Substitutions in a minibinder against PqqD

The target is the pyrroloquinoline quinone biosynthesis peptide chaperone PqqD from Derxia.

Target sequence: MTAIHTTEAPFVDPPRLVAPLRLRWEAAEESYVLVHPDGPIRLNASAGAILARCDGTLPEHIIVAQLEEQFDARDIADEVRGFLLTAHDEGWIV

Starting minibinder sequence: MELSPEEEEAVEALMREYEFAIQLRAGDLHRELQARGLSVREIQRRFPRVLRRMLEERVRQGRPPRSKEEAFRLFQEALREDIERDAQ

Predicted structure:
Amino acid sequence: MTAIHTTEAPFVDPPRLVAPLRLRWEAAEESYVLVHPDGPIRLNASAGAILARCDGTLPEHIIVAQLEEQFDARDIADEVRGFLLTAHDEGWIV
Amino acid sequence: MELSPEEEEAVEALMREYEFAIQLRAGDLHRELQARGLSVREIQRRFPRVLRRMLEERVRQGRPPRSKEEAFRLFQEALREDIERDAQ
Repeated sequence: MTAIHTTEAPFVDPPRLVAPLRLRWEAAEESYVLVHPDGPIRLNASAGAILARCDGTLPEHIIVAQLEEQFDARDIADEVRGFLLTAHDEGWIV
Repeated sequence: MELSPEEEEAVEALMREYEFAIQLRAGDLHRELQARGLSVREIQRRFPRVLRRMLEERVRQGRPPRSKEEAFRLFQEALREDIERDAQ
């Protein structure tokens, strides 16, 4: 097992979207869609932004730092981790 | 009533602290609104607008939210009122 265990993170760090799942930008909706075999899953902006960085190269703390800069946001580490845990439970990331 | 420069700065600070977190916490609300026929684009534009309006009101009254939990609860109330207003 290659998962990097932290207090609250059973997912692999850096997180990676599980093949064959992938993101598609939908210009008409100005949002990401997760292309899933069971049908498209429309994502809110925050969720899409996190998954767009789940490419297996960015440790969680780097993802947080990039999102803080992009969204001019502060103190979002707990929320990003919570989303990653949910995405892992849904089978979207490893 | 127009906000003072200090109040505007406080609202911007609260937006930085709460907007991203509220969007992630509001996943169930987001799905509920999509099921009611709202597009993702409409929801994404509405969430920050409703949040900012609520924060402006609270800051103007000297009662800014004191935690993400309180901010989320107040946001949910403000969002439901905003949706109900449009439905009429």

All structures here are computed models, so every effect on binding is a prediction rather than a measurement.

What does Q44→F do in the binder's second helix? Predicted binding is greatly reduced. The glutamine hydrogen-bonds to the backbone of target E30 and A45 and rests against A45, whereas the variant has no reliable docked position. Phenylalanine cannot make those bonds and may be too bulky here.

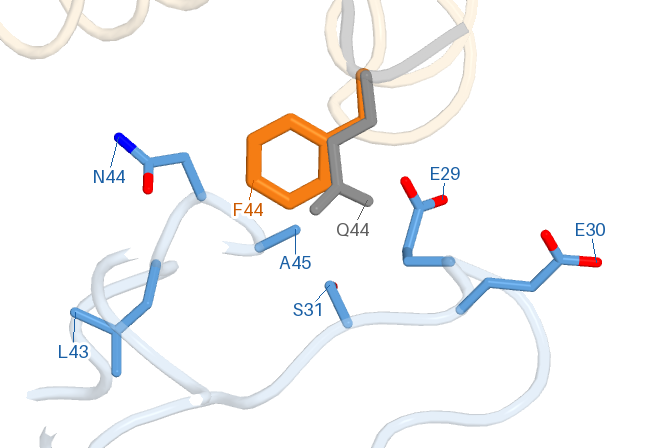
Q44→F overlaid on the earlier pose, with the old side chain gray, the new one orange and target residues, including E30 and A45, blue. In every panel, a dashed line is a polar contact in that particular model; the discussion ignores those that don't recur across predictions.

How does Q23→R fare in the first helix? It leaves predicted binding essentially unchanged, and Q23 stays. Arginine keeps the backbone hydrogen bond to target N44 but trades glutamine's hydrogen bonds with target S46 for packing, apparently an even exchange.

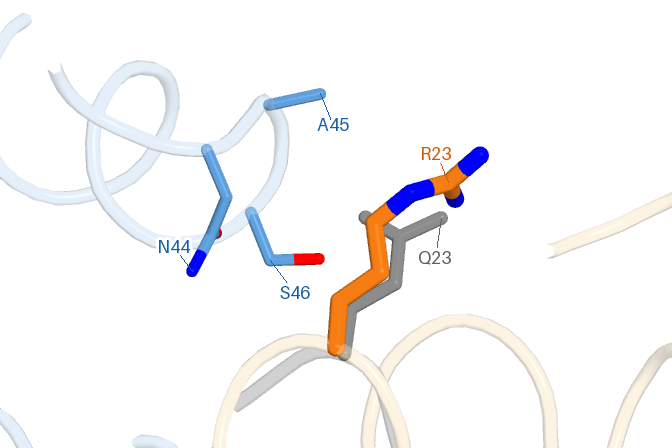
Q23→R beside target N44, A45 and S46.

What about Q23→K? Predicted binding is reduced. Lysine only grazes target N44 and S46, losing glutamine's hydrogen bonds, and binder Q44 slips off target A45. Since arginine is tolerated, the missing contacts are a likelier cause than the positive charge.

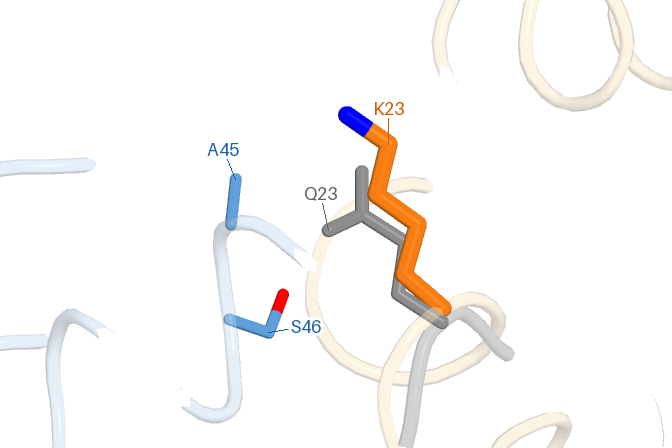
Q23→K near target A45 and S46.

Does reversing a charge on the first helix with E17→K matter? Predicted binding is about unchanged, so E17 remains. The substitution removes a negative charge close to the similarly charged target D75, but lysine merely brushes target R74 and forms no salt bridge.

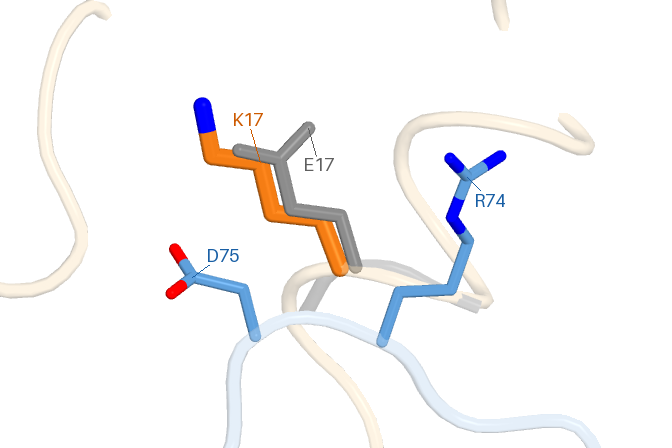
E17→K with target R74 and D75.

What happens with F20→M and L24→A together? Predicted binding is sharply reduced. Both sit on the first helix, where F20 lies against target S46, I50, L67, F71 and I76, and L24 against target S46, A47, I50, E79 and F83. The variant cannot be placed with confidence. Smaller side chains probably underfill this largely hydrophobic surface, though their separate effects are unknown.

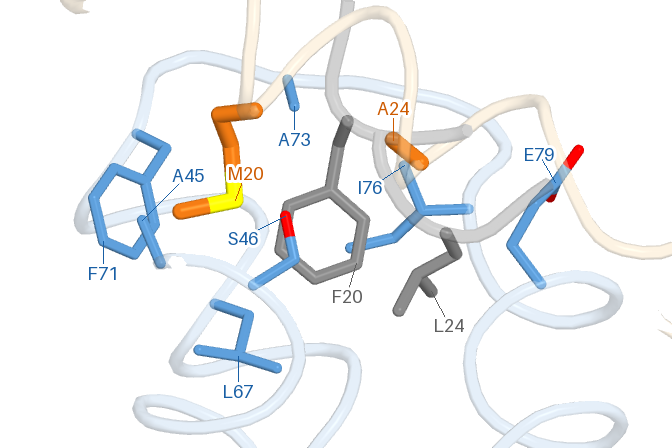
F20→M and L24→A among target residues including S46, L67, F71 and E79.

And the first-helix pair R16→Y and F20→H? This variant has greatly reduced predicted binding. Binder R16 normally forms a salt bridge with target D72 and a backbone hydrogen bond with target R74, but now no dependable complex emerges. Tyrosine lacks the charge, and histidine brings polarity to a hydrophobic patch, so either could be responsible.

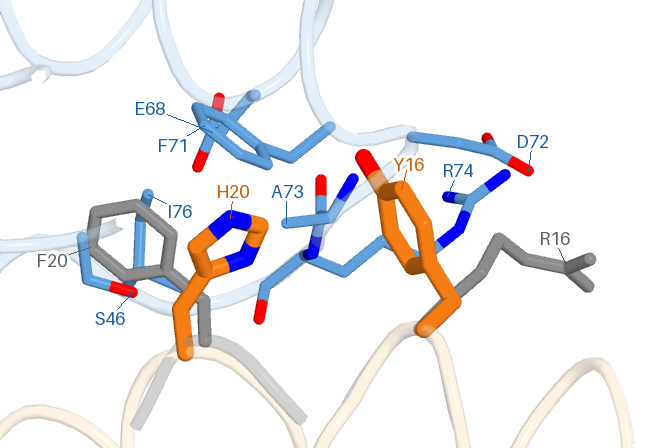
R16→Y and F20→H overlaid on the earlier pose, near target F71, D72, R74 and I76.

What comes of S39→I, in the loop before the second helix? Predicted binding is reduced. Serine lightly touches target E29, while isoleucine makes no lasting contact. Binder V40 also loses its backbone hydrogen bond to E29, and binder H30 leaves target N44, suggesting that the loop helps position nearby residues.

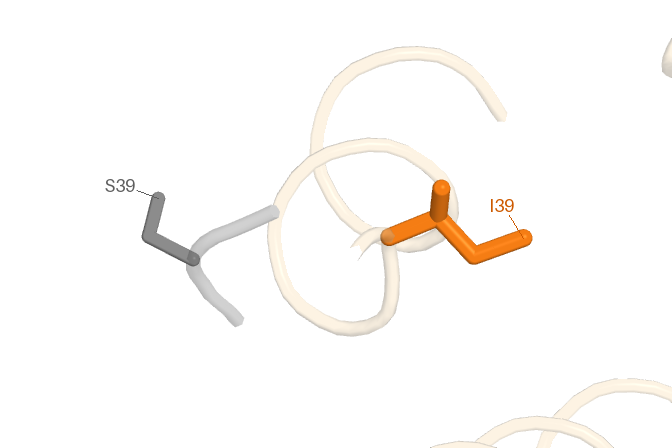
S39→I, with the old binder overlaid on the new pose and no target residue near enough to draw.

What does F20→A do alone? Predicted binding is greatly reduced. Alanine's methyl group offers little in place of a ring that reaches target I50, L67, F71 and I76, and the binder's placement becomes uncertain. This single substitution points to F20 as a hydrophobic anchor.

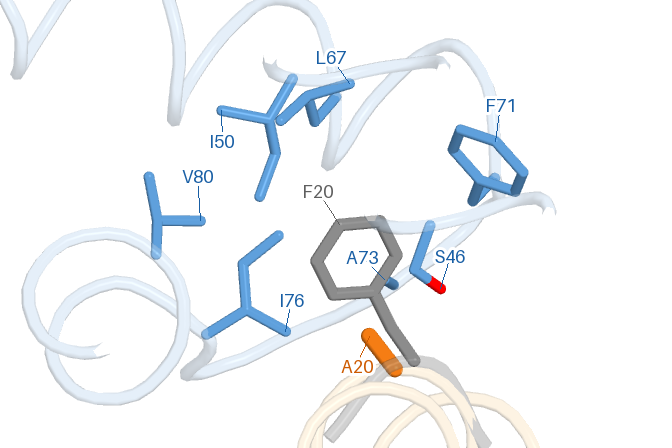
F20→A overlaid on the earlier pose, with target I50, L67, F71 and I76.

How does the second helix respond to Q44→D? Predicted binding is improved, making this the best design so far. Aspartate keeps the hydrogen bond to the backbone of target A45, while giving up the packing there and the bond to target E30. Its negative charge may suit the start of the target helix at A45, where backbone NH groups are typically exposed, but the contacts alone do not explain the gain.

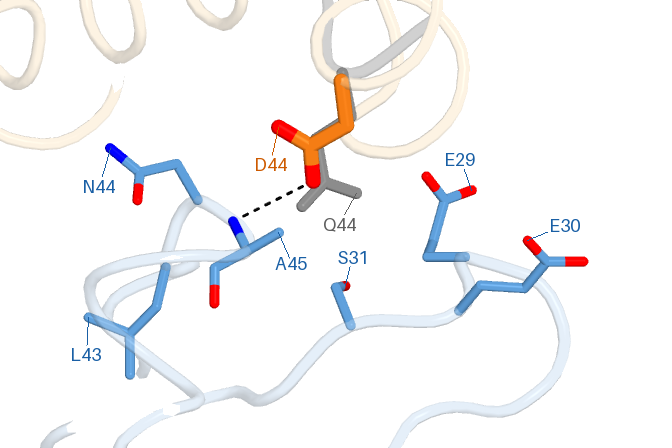
Q44→D beside target E30, N44 and A45.

With D44 in the binder, what does E17→K do? This time predicted binding is reduced. Lysine again removes the like-charge pairing with target D75 and only skims target R74. However, binder R16 loses its backbone hydrogen bond with R74, F20 loses contact with target I50, and V40 with target S31. Those losses may outweigh any relief from repulsion.

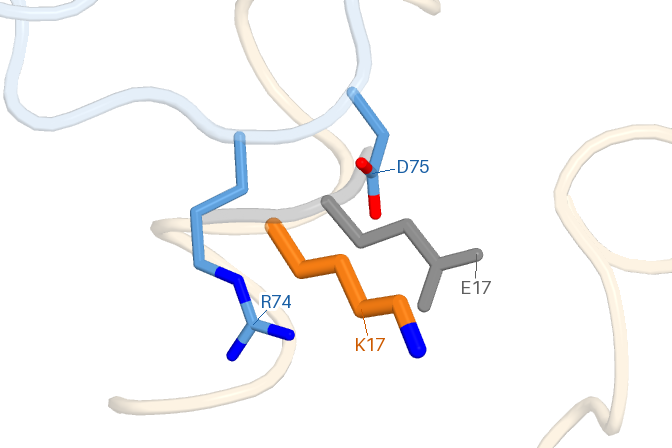
E17→K near target R74 and D75.

What is the effect of A21→G in the first helix? Predicted binding is improved, and G21 joins D44 in the best design so far. Alanine sits against target E79, which glycine hardly touches. Meanwhile, binder Q23 gains a hydrogen bond to the backbone of target A45, and D44 settles against target N44 and A45. Removing the methyl group may let the binder seat more closely.

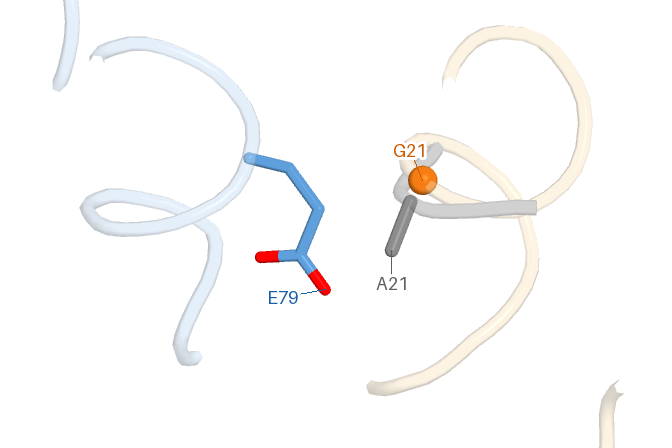
A21→G next to target E79.

How do E17→D and F20→M fare together? Predicted binding is much reduced. In the best design so far, E17 forms a salt bridge with target R74, which the shorter aspartate scarcely reaches. Methionine still meets target L67, F71 and I76 and adds A73, but loses I50 and the backbone hydrogen bond to S46. This fits a preference for the phenylalanine ring, although either substitution could contribute.

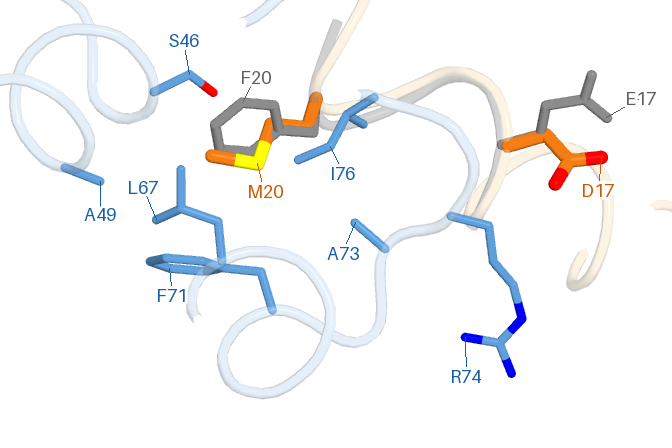
E17→D and F20→M with target S46, L67, F71, R74 and I76.

What if E17→R is combined with Q23→R? Predicted binding is improved, and both are carried forward with G21 and D44. R17 gives up glutamate's salt bridge to target R74 and forms one with target D75, turning a likely repulsion into an attraction. R23 keeps the backbone hydrogen bond to target N44 and replaces glutamine's other hydrogen bonds with packing along target N44, A45 and S46. Neither substitution is tested alone in this background, so the credit belongs to the pair.

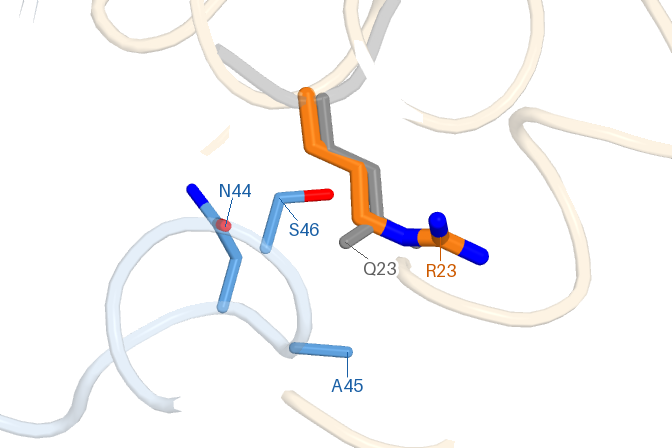
Q23→R alongside target N44, A45 and S46.

Where do L24→A and D44→P lead? To greatly reduced predicted binding, with no trustworthy bound arrangement. Alanine removes most of a side chain that meets target A47, I50 and F83. Proline lacks the carboxylate that bonds to the backbone of target A45, and may distort the second helix. Either change could account for the result.

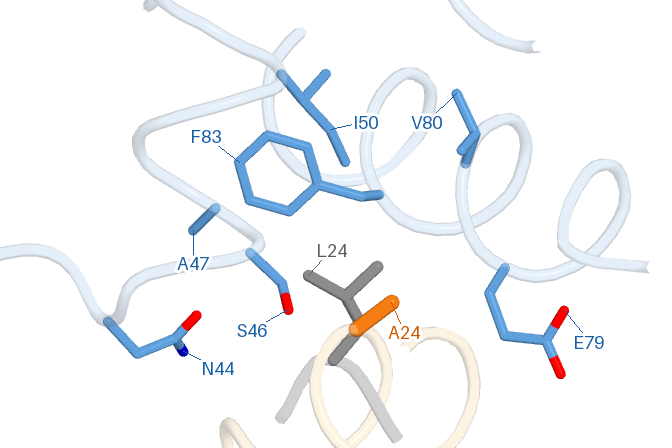
L24→A overlaid on the earlier pose, facing target A47, I50, E79 and F83.

What about V40→A in the second helix with F72→K in the third? Predicted binding is strongly reduced. Alanine keeps valine's contact with target R42 and gains a backbone hydrogen bond to target E29, while neither residue at binder position 72 steadily touches the target. These local contacts explain little, but binder R25 loses its salt bridge with target E79. One possibility is that lysine disturbs the binder's own packing.

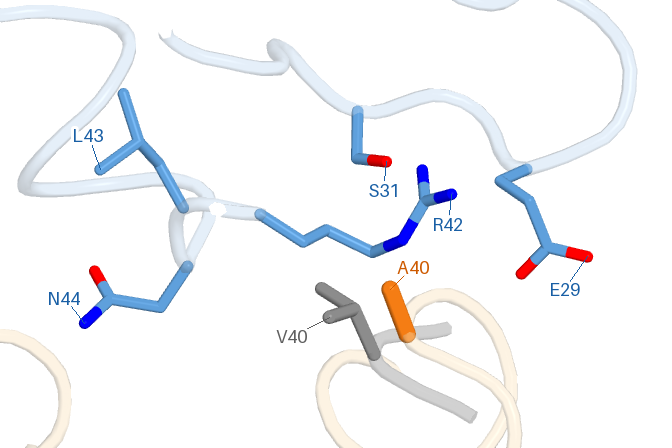
V40→A near target E29, S31 and R42.

How does R41→Y play out on the second helix? Predicted binding is greatly reduced. R41 lies along target E29 and E30, with a backbone hydrogen bond to the former and a salt bridge to the latter. Tyrosine retains only the packing against E29, while binder R25 and H30 lose their contacts with target E79 and N44, respectively. This acidic patch appears to favor a positive side chain.

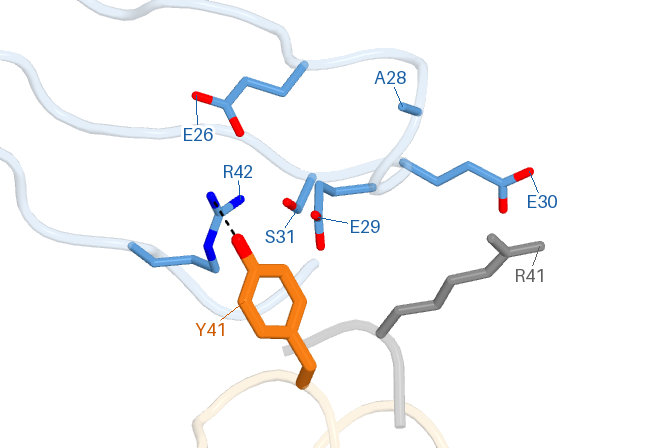
R41→Y beside target E29, E30, S31 and R42.

The best design overall carries E17→R, A21→G, Q23→R and Q44→D, and its predicted binding is greatly improved over the start, with a confidently modeled interface.

Final sequence: MELSPEEEEAVEALMRRYEFGIRLRAGDLHRELQARGLSVREIDRRFPRVLRRMLEERVRQGRPPRSKEEAFRLFQEALREDIERDAQ

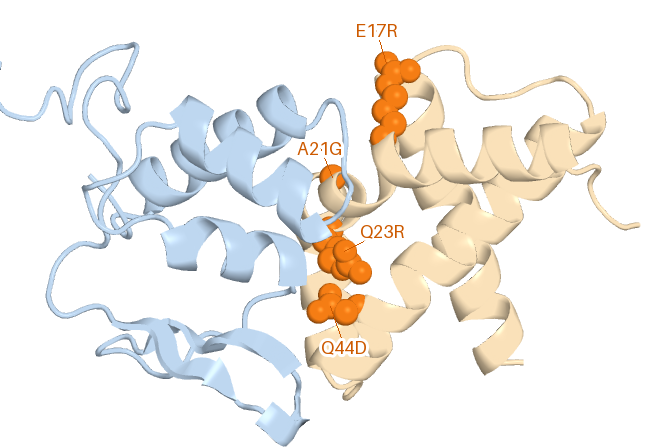
The final complex, with the target pale blue, the binder pale orange and side chains that differ from the start as orange spheres.

Against this target, the predictions favor large hydrophobic side chains at binder positions 20 and 24, where phenylalanine and leucine together cover target I50, L67, F71, I76 and F83. Around them, they favor positive residues facing the target's acids: binder R41 and R45 at E30, R17 at D75, R25 at E79, and K68 at both D75 and E79. Near target N44, A45 and S46, the preferred binder has a short hydrogen-bond acceptor, aspartate, at position 44 and arginine or glutamine at 23. Glycine is favored over alanine at binder position 21.

The predictions argue against shrinking binder F20 or placing phenylalanine at 44, tyrosine at 41 or isoleucine at 39. L24→A, D44→P, R16→Y, F20→H, E17→D, V40→A and F72→K also warrant caution, though they appear only in pairs. Positive charge alone does not seem sufficient: lysine at binder position 17 or 23 makes little contact and brings no predicted gain.